# Reshaping a nanobody against a viral VRR-NUC protein

The target was a VRR-NUC domain-containing protein from Fengtaivirus, possibly a single domain of it. The site lay toward its C-terminal end, across strands, helices and their connecting loops.

Target sequence: MKEYTDPNPLERDFQAWLIKYAKRRGWLAQKLVSQSANGWPDVLLLRAGRVILIEAKTPLGELSGNQRIRHREILAHGGEVYCFNHDDRVAVMRLLH

The binder was a 116-residue nanobody, which started as: QVQLQESGGGLVQPGGSLRLSCAASGDISSILRMGWYRQSPGKQRELVATITIASSRDHVYSVKGRFTISRENAKNAWYLQMNSLKPEDTGVYYCHARLGGGRQSWGQGTQVTVSS

Structure prediction before any mutation:
């Protein structure tokens, strides 16, 4: 079971960068610490009515079974969810442009 | 802008297979996620499958095990392989792309009919 306050250092650093970058670009950024244990993505971003959920992983990290189920549910309801790692910073910047 | 065009729909018997194709043109490099959706009369459009493009690997999701999404970068094309088709799979199938900046693009749709 993943502790909400101590993820892998690369994952933690990517999350911190993501939140800071998103705020600079005008997004409300919220870490979903307690909801991550229920398979919810790590970060919620909101701007101008657009909601994006981001799961932060290391490059080798995989979604757990609960995370895969939750991602599918989000997509099925028309939500935006992405799984990114620290090598995906350019993709994040394009997404949040 | 990205333009999407579907092909490969048609009439098929229960238990049969179809392969849908989506050809993309325009600003292809802006595509972050490609998907297939379907819609039956009187129902909301529903997700069938997606590919999310990431630096390290593509992330693939499909709602049904009978359906497989894939892409062919050389042709700027994405496919939906549909096997073991059932009458409930009848509907209009739409290619979808999600782009940077919140933009989306949809194809015109291709009819799939599963009937004896």
């Amino acid at each position: 079971m993943k502790e909400y306050t101590d993820p892998n250092p690369l994952e933690r650093d990517f999350q911190a960068w993501l939140i800071k970058y998103a705020k600079r670009r005008g997004w409300l950024a919220q870490k979903l610490v307690s909801q991550s244990a229920n398979g919810w993505p790590d970060v919620l971003l909101l701007r101008a009515g657009r909601v994006i959920l981001i799961e932060a992983k290391t490059p080798l990290g995989e979604l757990s079974g609960n995370q895969r189920i939750r991602h599918r549910e989000i997509l099925a309801h028309g939500g935006e969810v992405y799984c990114f790692n620290h090598d995906d910073r350019v993709a994040v910047m394009r997404l949040l442009h | 802008q990205v333009q999407l065009q579907e092909s490969g729909g048609g009439l098929v018997q229960p238990g049969g297979s179809l392969r849908l194709s989506c050809a993309a043109s325009g600003d292809i490099s802006s595509i972050l996620r490609m998907g297939w959706y379907r819609q039956s009369p009187g129902k909301q459009r529903e997700l069938v499958a997606t590919i999310t493009i990431a630096s390290s690997r593509d992330h693939v999701y499909s709602v049904k095990g009978r359906f497989t999404i894939s892409r062919e970068n050389a042709k700027n094309a994405w496919y939906l392989q549909m096997n073991s088709l059932k009458p409930e799979d009848t509907g209009v199938y739409y290619c979808h792309a999600r782009l940077g900046g919140g933009r989306q693009s949809w194809g015109q749709g291709t009819q799939v009919t599963v009937s004896s």

At the outset, binder L32, L47 and T52 rested against target L95, L75 and Y82, respectively, with hydrogen bonds and a salt bridge adding polar contacts. Numbering runs sequentially along each chain and follows no antibody scheme. All structures and binding effects here came from computation, and none was measured.

## 1. S55D and S56G

In the binder's CDR2 loop, S55 grazed target D87 and D88, while S56 hydrogen-bonded to target N85. The variant was predicted to bind far less avidly than the running best, still the starting design. No reliable complex emerged. Placing an acid beside acids and removing a bonding hydroxyl could each have hurt.

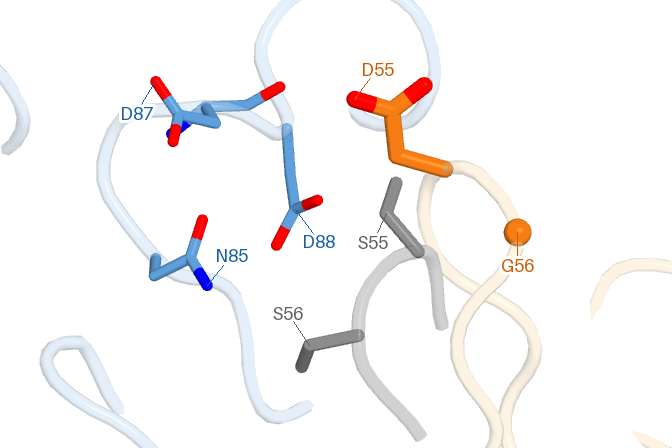
S55D and S56G near target N85, D87 and D88, with old side chains gray, new ones orange and target residues blue. Dashes in these pictures mark polar contacts in a single prediction; the text follows the consensus of the predictions, so the two can differ.

## 2. S55G and R98N

Binder S55 lay beside the target's aspartates, and R98 in CDR3 formed a salt bridge with target E80. Together, the replacements greatly impaired predicted binding. The binder's position became uncertain, perhaps because short, neutral asparagine could not replace the bridge.

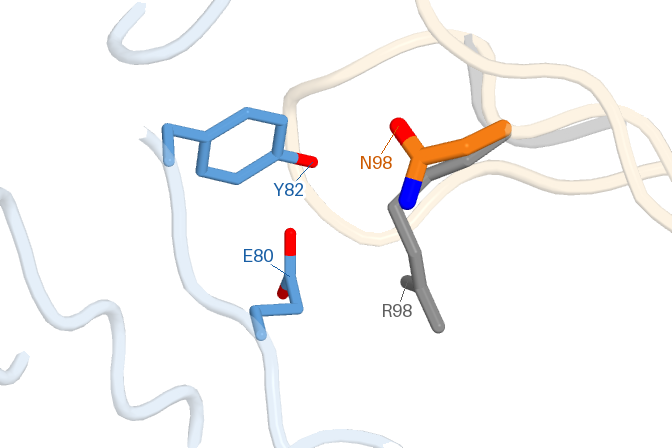
R98N overlaid on the earlier complex, near target E80 and Y82.

## 3. S29F

S29, in the binder's CDR1, only brushed target R94. The replacement was a probable improvement and entered the running best. F29 hydrogen-bonded to R94 through its backbone, and binder T50 gained contact with target L75. The ring showed no packing of its own, so it may have helped by shifting the loop.

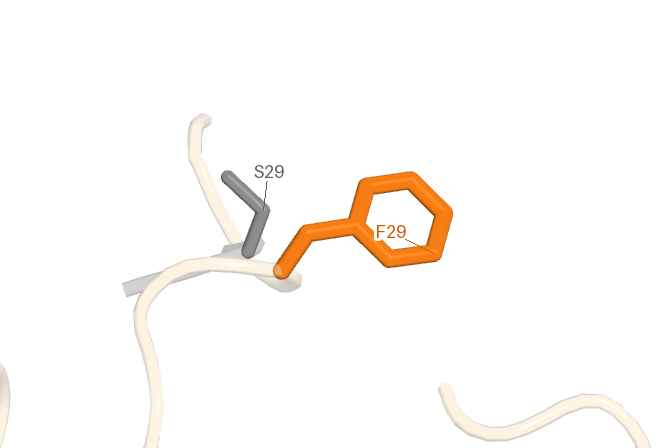
S29F, with no target residue near enough to draw.

## 4. S55R and R98W

Binder S55 now rested on target F84, while R98 paired with target E80 near the like-charged R50. The computed verdict was destabilizing for binding. W98 lay against R50 and E80, the R55 backbone bonded to target D88, and binder R57 lost its bond to target G61. Losing the salt bridge may have outweighed any relief from repulsion.

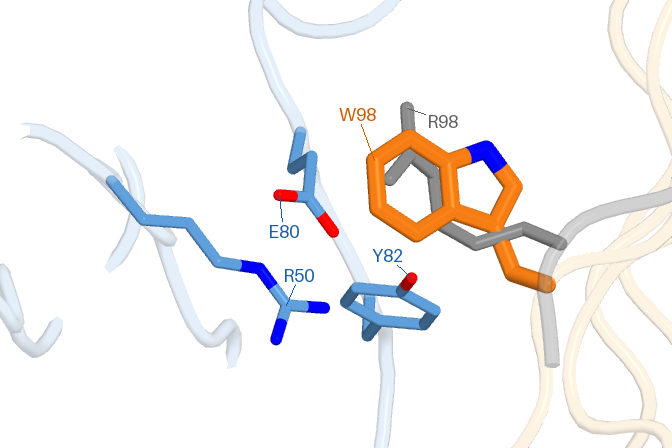
R98W beside target R50, E80 and Y82.

## 5. S55W and H59A

These CDR2 residues contacted neighbors on a target strand, S55 meeting F84 and H59 meeting C83. The modelled interaction lost much of its strength against the running best. No dependable arrangement was found. Tryptophan may have crowded the strand, or alanine may have left a gap.

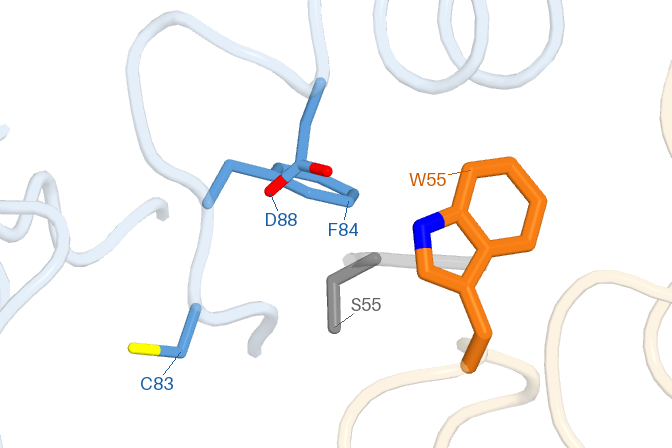
S55W overlaid on the earlier complex, near target C83, F84 and D88.

## 6. S55T

This replacement added one methyl group to binder S55, which sat against target F84. With it in place, the target was predicted to be engaged far worse than by the running best. The binder could not be placed confidently, suggesting that a branch so near the backbone fitted poorly here.

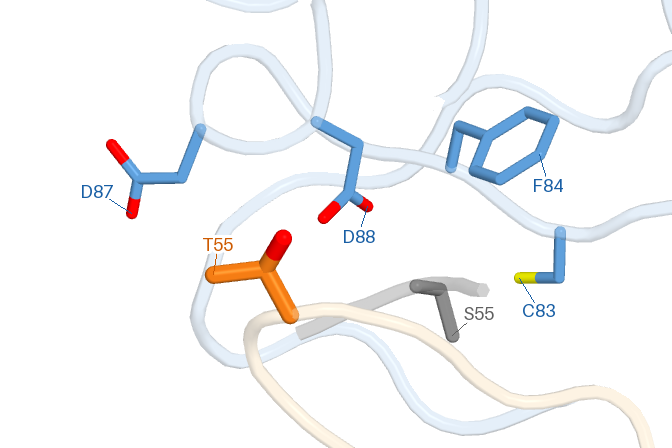
S55T overlaid on the earlier complex, near target C83, F84, D87 and D88.

## 7. L32I and T52I

Binder L32 in CDR1 leaned on target R94 and L95, and T52 in CDR2 on target Y82. The variant was expected to bind more avidly, and both replacements were carried forward. I32 kept its partners and added Y82, while I52 stayed on that ring. More hydrocarbon around the tyrosine plausibly helped, though neither replacement was tested alone.

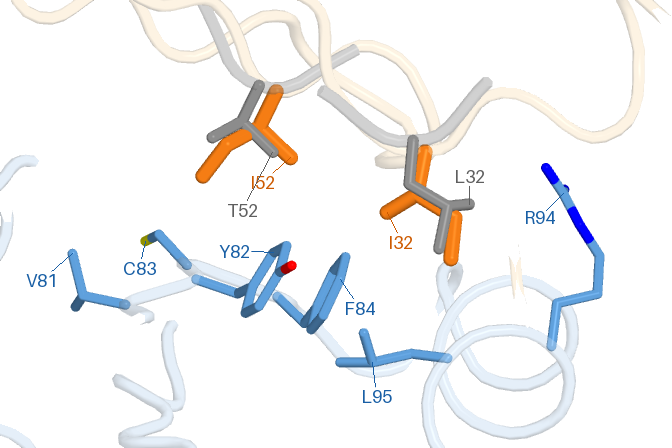
L32I and T52I around target Y82, R94 and L95.

## 8. F29S and I32Y

The backbone of binder F29 bonded to target R94, and I32 touched target Y82, R94 and L95. This pair severely impaired computed binding and left no trustworthy complex. It undid an earlier gain, and tyrosine may also have been too large for isoleucine's space.

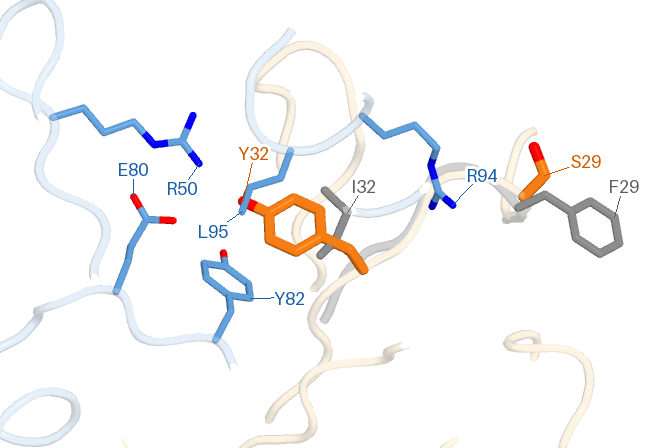
I32Y and F29S overlaid on the earlier complex, near target Y82, R94 and L95.

## 9. G101Q

G101, in the binder's CDR3, skimmed target R50, R94, L95 and H97. The prediction for G101Q was a large impairment. Yet Q101 made a backbone hydrogen bond with R94 and both bonded to and rested on H97. Binder S55 traded its contact with target F84 for bonds to D87 and D88. These contacts did not explain the loss.

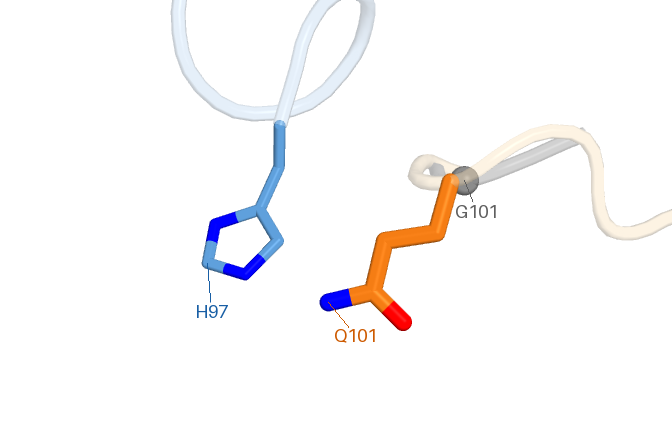
G101Q beside target H97.

## 10. S55Y and S56L

Binder S55 lay on target F84, and S56 hydrogen-bonded to target N85 and D88. The change was computed to be strongly destabilizing for binding. No convincing binding mode remained, possibly because bulky side chains crowded this turn and leucine lacked serine's hydroxyl.

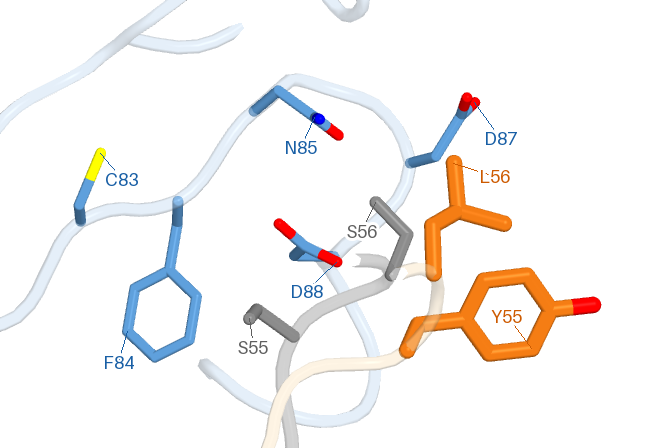
S55Y and S56L near target F84, N85 and D88.

## 11. S30A and G101D

Binder S30 in CDR1 grazed target R94, while G101 lightly met target R50, R94, L95 and H97. The predicted interaction lost strength against the running best. A30 still grazed R94, and D101 only brushed R50, forming no salt bridge. Despite some gains in CDR2, binder I32, R33 and T50 lost their packing on target R94, Y82 and L75, respectively, which may explain the decline.

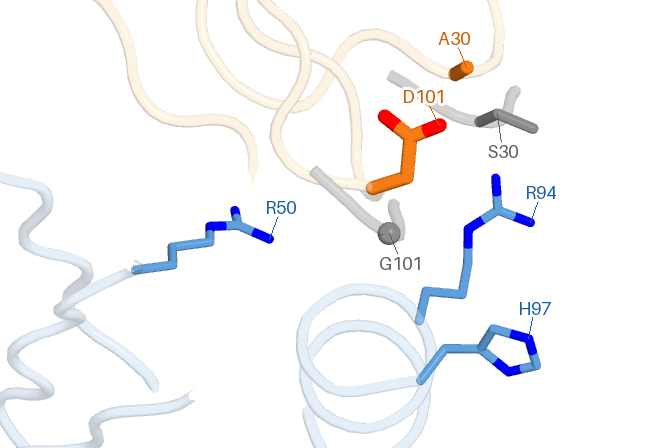
G101D and S30A near target R50, R94 and H97.

## 12. R33Q and S55G

Binder R33 in CDR1 bonded to the backbone of target V81 and lay against Y82, while S55 contacted target F84. With both replacements in place, the target was engaged better in the model, and this became the running best.

Q33 only brushed target L75 and Y82, and G55 skimmed F84, D88 and A91. However, binder A54 settled onto Y82 and F84, and the V60 backbone bonded to target R68. Binder F29 and I32 gave up their hold on the helix bearing R94. Smaller side chains may have let the binder reseat, though the credit could not be divided.

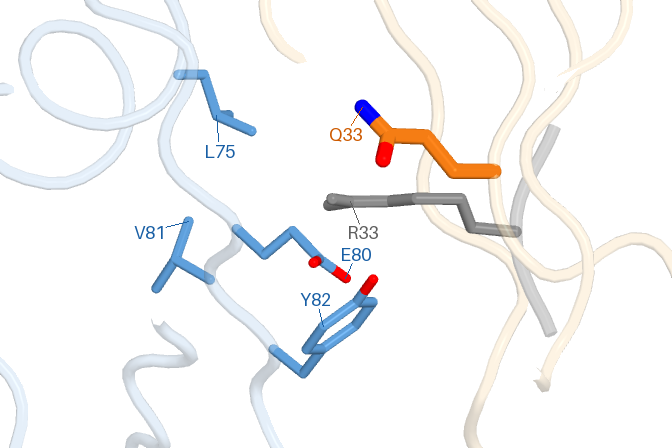
R33Q near target L75, E80, V81 and Y82.

## 13. G55D and G102K

Binder G55 lay lightly against target F84, D88 and A91, and G102 in CDR3 grazed target R50. The variant was predicted to bind far less avidly than the running best. D55 made hydrogen bonds with target D88, V90 and A91 but brought its charge close to D88, while K102 still only grazed R50. Repulsion may have contributed, as may the loss of binder contacts with target Y82, R68 and R72.

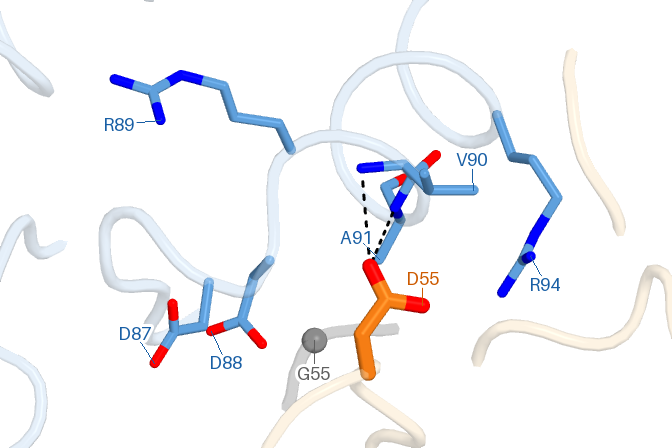
G55D near target D88, V90 and A91, with the old binder overlaid on the new complex.

## 14. G55Y and G100Q

Both binder glycines made only glancing contacts, G55 around target F84 and G100 in CDR3 with target R50, R94 and L95. Replacing them sharply impaired modelled binding. The placement was unreliable, and either position may have needed glycine's small size or flexibility.

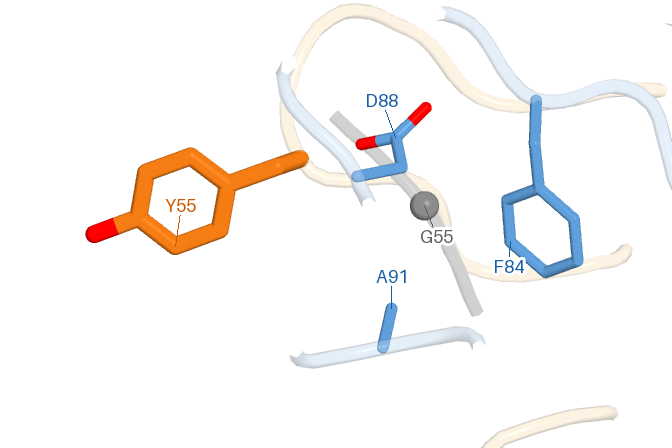
G55Y overlaid on the earlier complex, near target F84, D88 and A91.

## 15. I52A and R57L

In CDR2, binder I52 nestled against target L75, V81 and Y82. Binder R57 bonded to the backbones of target P59 and G61 and formed a salt bridge with E62. The predicted result was a large impairment. A52 retained only Y82, and L57 merely brushed P59, so both hydrophobic packing and polar anchoring probably suffered.

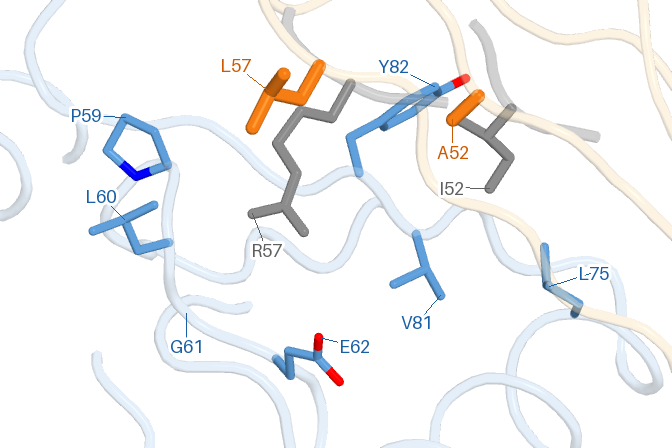
I52A and R57L near target P59, G61, E62, L75, V81 and Y82.

## 16. I52P and S56F

Binder I52 occupied that same hydrophobic patch, while S56 bonded to target N85 and D88. The computed verdict was heavily destabilizing for binding, and no credible complex formed. Proline may have distorted the backbone, and phenylalanine could not supply serine's side-chain hydrogen bonds.

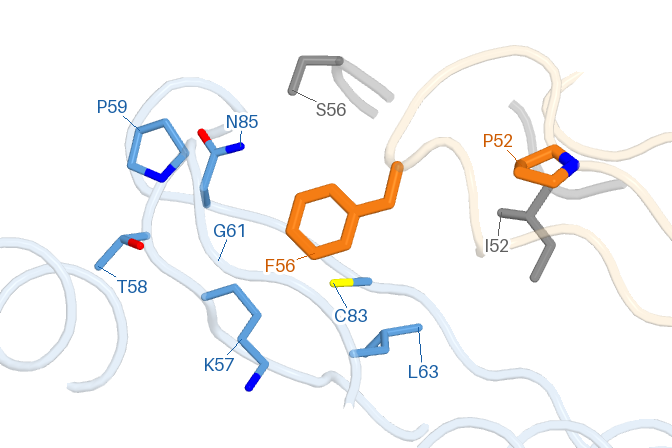
S56F and I52P overlaid on the earlier complex, near target P59, C83 and N85.

## 17. Q33L and A54I

Binder Q33 skimmed target L75 and Y82, and A54 in CDR2 rested on Y82 and F84. The modelled interaction roughly kept the strength of the running best, which stayed unchanged. L33 had no steady partner, while I54 also reached target A91 and L95. Binder L47 gained target A76 as T50 lost L75, so gains and losses may have cancelled.

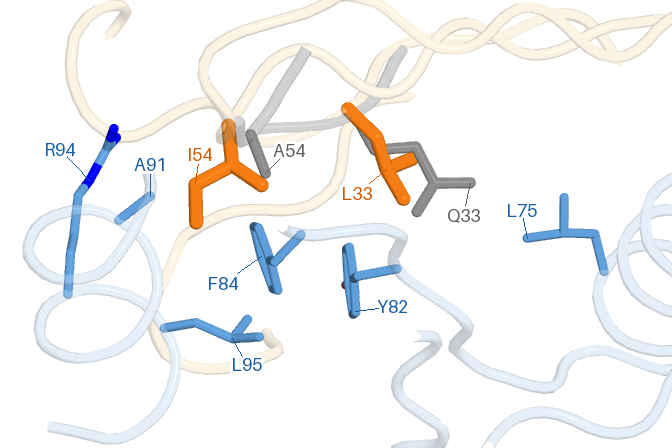
A54I and Q33L near target L75, Y82, F84, A91 and L95.

## What this target wants

The best design overall was variant 12, carrying S29F, L32I, R33Q, T52I and S55G. It had a confidently modelled interface and was predicted to bind far better than the start.

Final sequence: QVQLQESGGGLVQPGGSLRLSCAASGDIFSIIQMGWYRQSPGKQRELVATIIIAGSRDHVYSVKGRFTISRENAKNAWYLQMNSLKPEDTGVYYCHARLGGGRQSWGQGTQVTVSS

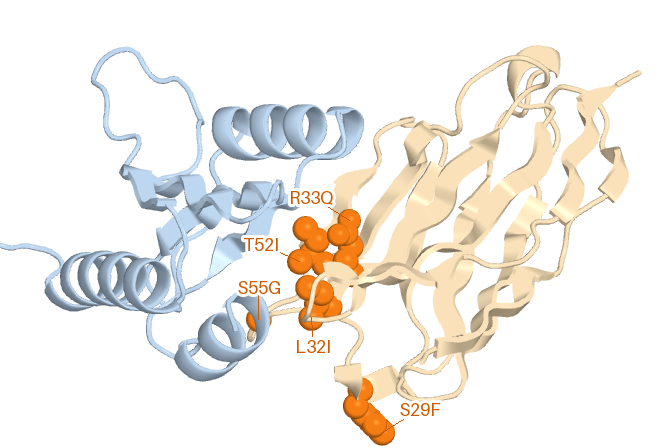
The final complex, with the target pale blue, the binder pale orange and side chains that differ from the start as orange spheres.

The predictions favored hydrophobic cover for target L75, V81, Y82 and F84, supplied by binder I32, L47, T50, I52 and A54. Binder H59 added contact with target C83, and Y61 with the helix around H71. The preferred polar anchors were serine at binder position 56 for target N85 and D88, arginine at 57 for the loop from P59 to E62, and arginine at 98 for E80. Most of this evidence came from paired replacements, and L47, T50 and Y61 were never varied.

The predictions also favored phenylalanine at binder position 29, glutamine at 33 together with glycine at 55, and glycines left at 100 to 102. They argued against stripping the polar anchors, shrinking I52, or placing an acid beside target D88. Most consistently, they favored keeping binder position 55 small, since every variant with anything larger than serine there fared worse.